The target is a putative lumazine-binding protein from bacteria.

Target sequence: MKRYLFFLLLIVSFCLHAQTEDEKAAKQAIIQFFEGFHQKDSAMMQQVVHKDIILQTTFVNKEGKAQLRTQDASGFINAVVSRAESPVWQEKILSYNVQVDGTMANVWTPYEFWLDGKFLHCGVNSFQLFKDNGQWKIIYLIDTRRKQDCKQ

Starting minibinder: MSEEEKLVEKREEEFEELYEKLKKSGVGFPSYPYALSKAIQILGELKKKNPDLYDEALDIFVEKFGDLLDVDKEELKEEAKEFVDDYVKKYLN

None of these binders was made or tested, so all structures and binding effects are predictions.

## Step 1: G28S

The loop mutation G28S was predicted to bind more weakly than the starting design, which remained the reference. Binder Gly28 had grazed target Thr57 and Gln71, and serine added only glancing contact with target Arg69 and Thr70. The loop may need glycine's backbone freedom.

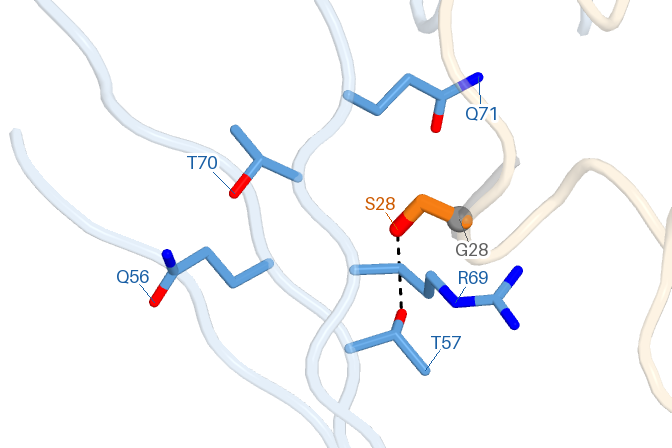
G28S near target Thr57, Arg69, Thr70 and Gln71, with the old side chain gray, the new one orange and target residues blue. Dashes in these pictures mark polar contacts in a single prediction; the description keeps to bonds found in a majority of the models.

## Step 2: P33G/E79F

With P33G/E79F, predicted binding was far weaker. In binder helix 2, Pro33 had rested against target Trp89, Phe113 and His121, packing that glycine could not supply. In helix 4, Phe79 still touched target Lys147 but lacked glutamate's salt bridge to it. Either mutation could have caused the drop.

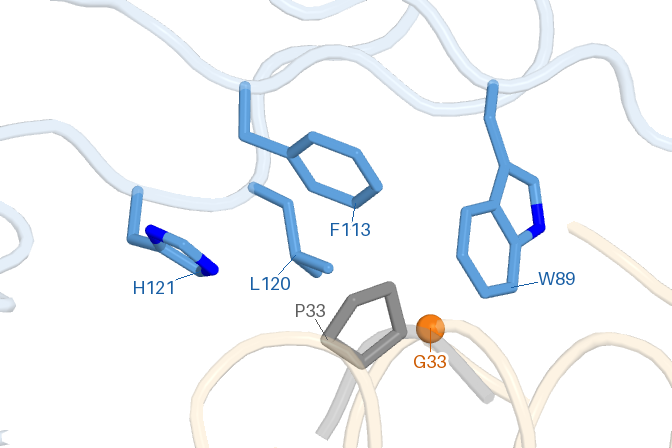
P33G beside target Trp89, Phe113, Leu120 and His121.

## Step 3: D70R

D70R weakened predicted binding. From a binder loop, Asp70 had touched target Phe59, hydrogen-bonded to Asn61 and formed a salt bridge with Arg69. Arginine gave these up and put a positive charge beside target Arg69. A new salt bridge from binder Asp72 to target Lys62 apparently did not compensate.

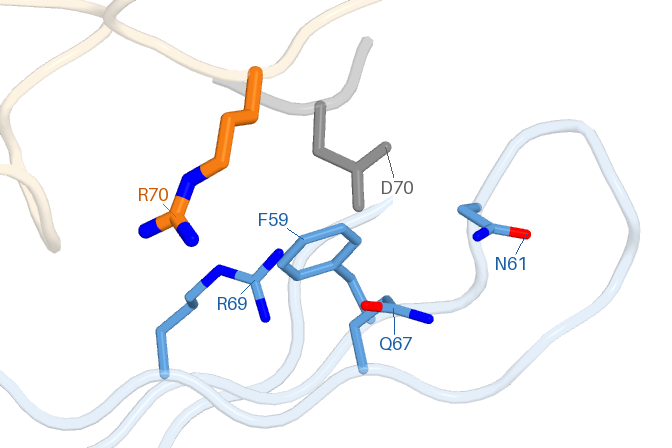
D70R with target Phe59, Asn61, Gln67 and Arg69.

## Step 4: D72N

The D72N variant was predicted to bind about as tightly as the reference and was not kept. Both side chains only brushed target Lys62, so the charge at this loop position seemed to matter little.

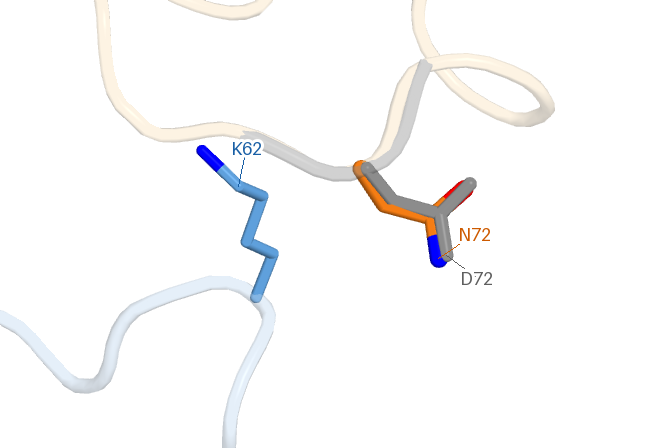
D72N next to target Lys62.

## Step 5: Y34M

Y34M, in helix 2, left predicted binding essentially unchanged, and the reference stood. Methionine kept tyrosine's contacts with target Ala79 and Trp89 but not Arg83. A flexible hydrophobic side chain could apparently stand in for the ring.

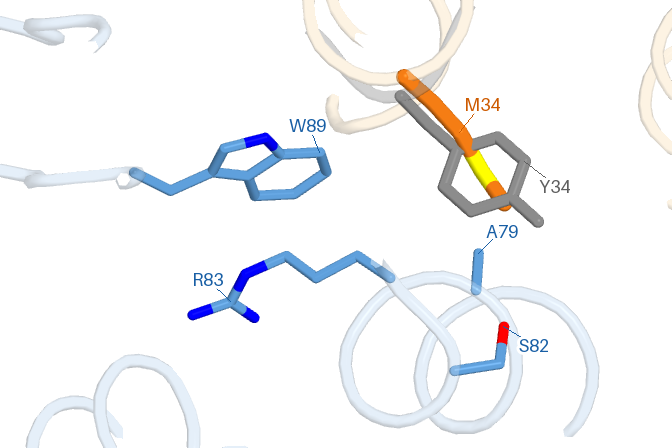
Y34M among target Ala79, Ser82, Arg83 and Trp89.

## Step 6: K21R/I40E

Together, K21R/I40E gave weaker predicted binding. In binder helix 1, Arg21 kept lysine's hydrogen bond to target Ser82 but lost the one to Asn78. In helix 2, Glu40 pressed against target Pro87, which isoleucine had only skimmed. A charge may be costly on that nonpolar surface, though neither mutation was tried alone.

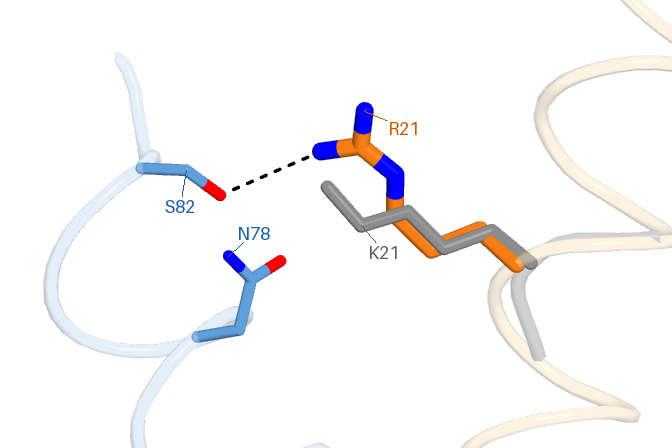
K21R with target Asn78 and Ser82.

## Step 7: Y34W/L36A

Y34W/L36A was predicted to bind more tightly and became the reference. Both helix 2 positions actually lost contacts: Trp34 retained only target Trp89, and Ala36 hardly reached target Leu115 and Leu120, where leucine had packed.

The neighboring binder loop rearranged its contacts, however. Its Phe29 gained target Phe33, its Pro30 traded target Trp89 for Val80, and its Val27 took over the backbone hydrogen bond to target Gln71. Better seating of this loop could explain the gain, which cannot be assigned to either mutation alone.

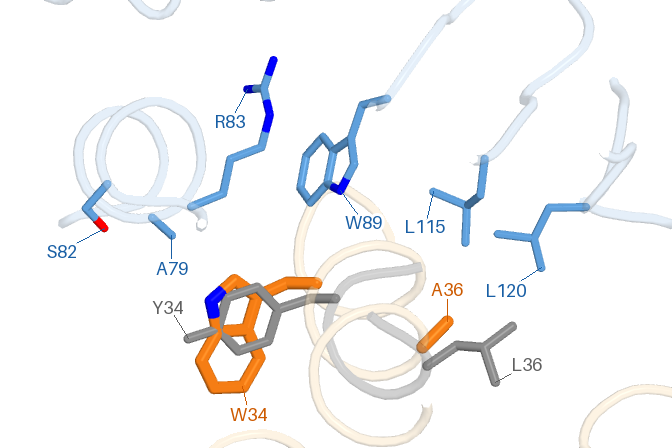
Y34W/L36A with target Ala79, Arg83, Trp89, Leu115 and Leu120.

## Step 8: P33D

Adding P33D tightened predicted binding, and the mutation was carried forward. Binder Asp33 preserved proline's packing against target Trp89 and Phe113 and added a hydrogen bond to His121. The backbone of binder Phe29 also bonded to target Thr57. These gains presumably outweighed having the negative charge of target Glu91 nearby.

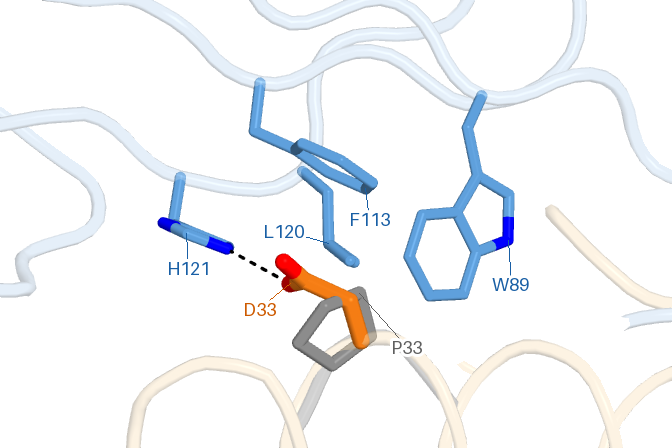
P33D beside target Trp89, Phe113, Leu120 and His121.

## Step 9: D86H

D86H made no real difference to predicted binding and was not retained. Histidine, in helix 4, still lay against target Lys118 but exchanged aspartate's salt bridge for a hydrogen bond to the backbone of target Asp116. Binder Glu82 picked up a salt bridge to that lysine, perhaps covering the loss.

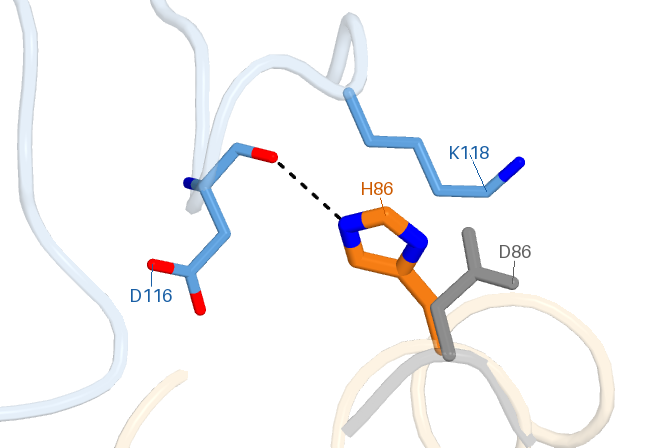
D86H with target Asp116 and Lys118.

## Step 10: S25G/P30A

The S25G/P30A design was predicted to bind more weakly. In binder helix 1, Gly25 lost serine's backbone hydrogen bond with target Asp72. In the loop, Ala30 kept proline's contact with target Phe76 but not Val80. Both mutations also add backbone flexibility, which may have loosened this segment.

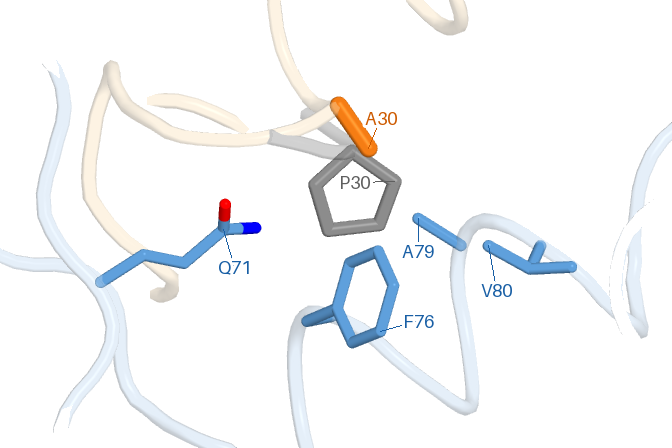
P30A near target Gln71, Phe76, Ala79 and Val80.

## Step 11: A36Y/L92F

Predicted binding stayed about level with A36Y/L92F, so the reference was unchanged. Binder Tyr36 restored packing against target Leu120, while loop position 92 had no lasting target contact before or after. Extra bulk at position 36 seemed to offer little.

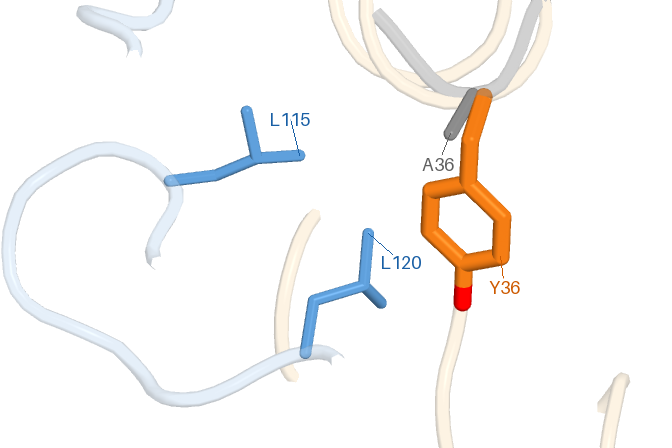
A36Y with target Leu115 and Leu120.

## Step 12: K21F

K21F produced a new reference that was predicted to bind more tightly. By now binder Lys21 had no stable partner, whereas phenylalanine lay against target Ala79. Binder Trp34 also gained packing against target Ala79 and Arg83, plus a hydrogen bond to the alanine's backbone. The two rings may work together to cover this part of the target helix.

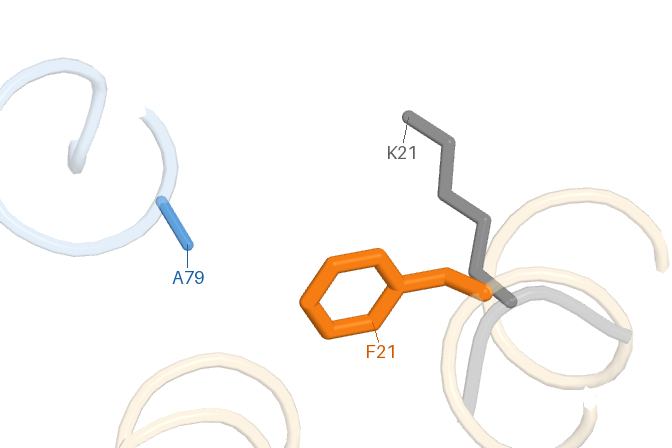
K21F beside target Ala79.

## Step 13: S25F/Y32N

With S25F/Y32N, the design was predicted to bind far more weakly. Binder Phe25 kept the backbone bond with target Asp72 and added contact with Gly75. In helix 2, Tyr32 had packed against target Leu120, His121 and Arg145 and hydrogen-bonded to Lys147, while asparagine merely grazed Arg145. Losing the tyrosine is the likelier cause, although it was not isolated.

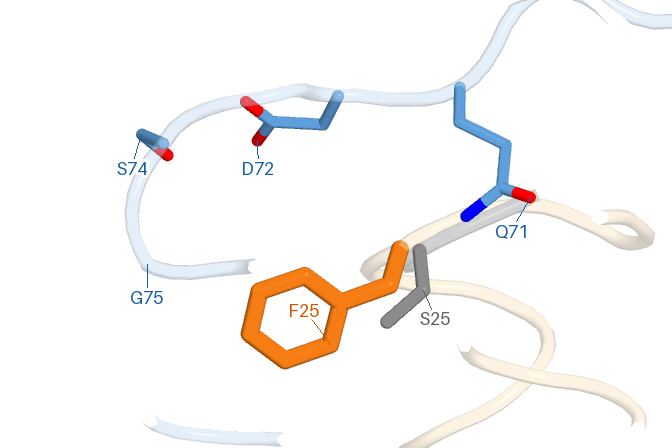
S25F near target Gln71, Asp72, Ser74 and Gly75.

## Step 14: F21Y

F21Y was predicted to bind about as well as the reference, which kept Phe21. Tyrosine made only faint contact with target Ala79, yet the position appeared to tolerate either ring.

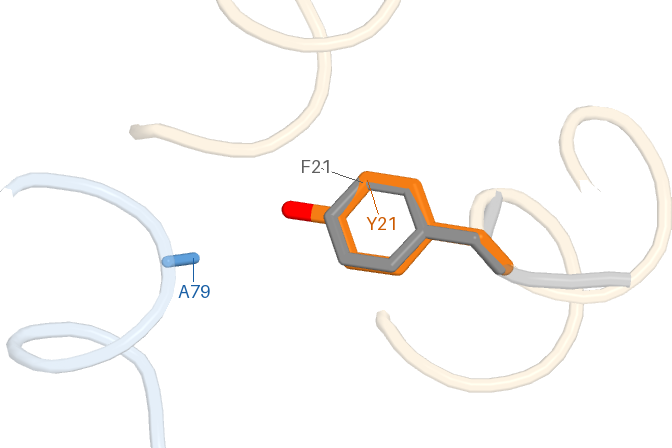
F21Y next to target Ala79.

## Step 15: S37V

Predicted binding became weaker with S37V. In binder helix 2, Ser37 had touched target Pro87 and hydrogen-bonded to Trp89. Valine packed against both and reached target Leu115, but had no hydroxyl for the bond. Binder Tyr87 also lost its hydrogen bond to target Ser86. The polar contacts were probably worth more than the added packing.

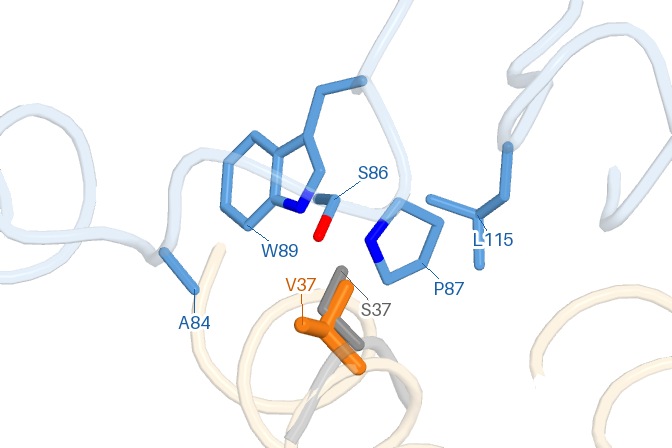
S37V among target Ser86, Pro87, Trp89 and Leu115.

## Step 16: S37L/D72R

S37L/D72R led to far weaker predicted binding. Like valine, binder Leu37 touched target Pro87 and Trp89 without the hydrogen bond. Binder Arg72 bonded to the backbone of target Lys62, whose salt bridge moved from binder Asp70 to Asp67. Leucine may be too bulky here, but the charge reversal could also have contributed.

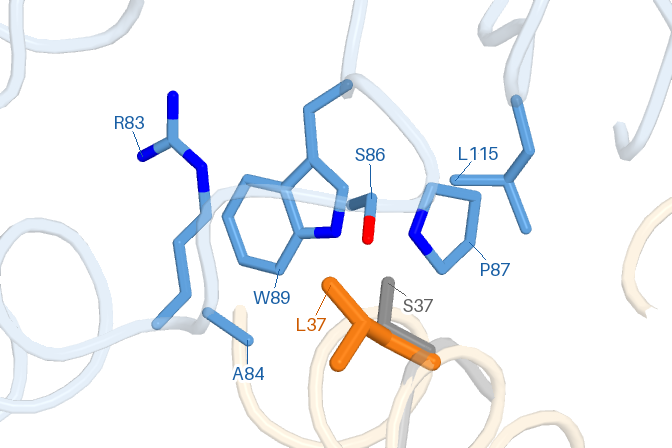
S37L among target Arg83, Ser86, Pro87, Trp89 and Leu115.

## The best design and what the predictions favor

The best design came from step 12 and carried K21F/P33D/Y34W/L36A. It was predicted to bind far more tightly than the start, with a confidently modelled interface.

Final sequence: MSEEEKLVEKREEEFEELYEFLKKSGVGFPSYDWAASKAIQILGELKKKNPDLYDEALDIFVEKFGDLLDVDKEELKEEAKEFVDDYVKKYLN

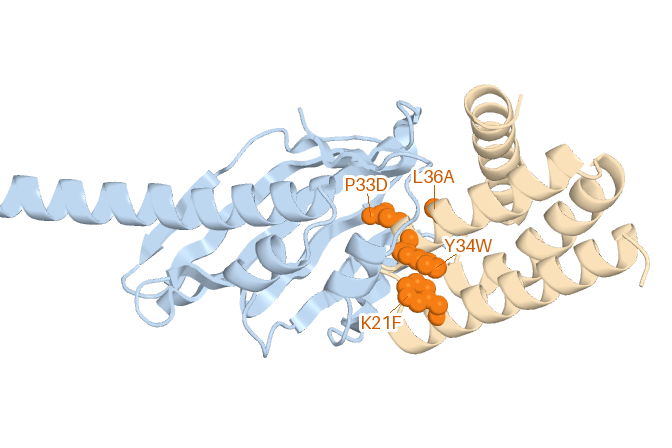
The final complex, with the target pale blue, the binder pale orange and side chains that differ from the start as orange spheres.

The predictions favor a binder loop with Gly28, Phe29 and Pro30 at the hydrophobic patch formed by target Phe33, Phe37, Phe76, Val80 and Leu141. Nearby, an aromatic residue at binder position 21 suits target Ala79.

In helix 2, they favor side chains that combine packing with hydrogen bonding: Tyr32 toward target Lys147, Asp33 toward target His121, Trp34 toward target Ala79, and the small Ser37 toward target Trp89. Alanine appears sufficient at binder position 36, though it arrived together with Trp34.

Elsewhere, acidic binder residues match target charges, with Asp70 facing target Lys62 and Arg69, and Glu79 facing target Lys147. The predictions argue against serine at binder position 28, a positive charge at 70 and hydrophobic replacements at 37. Shrinking positions 30, 32 or 33 also looks unfavorable, although that evidence comes only from paired mutations.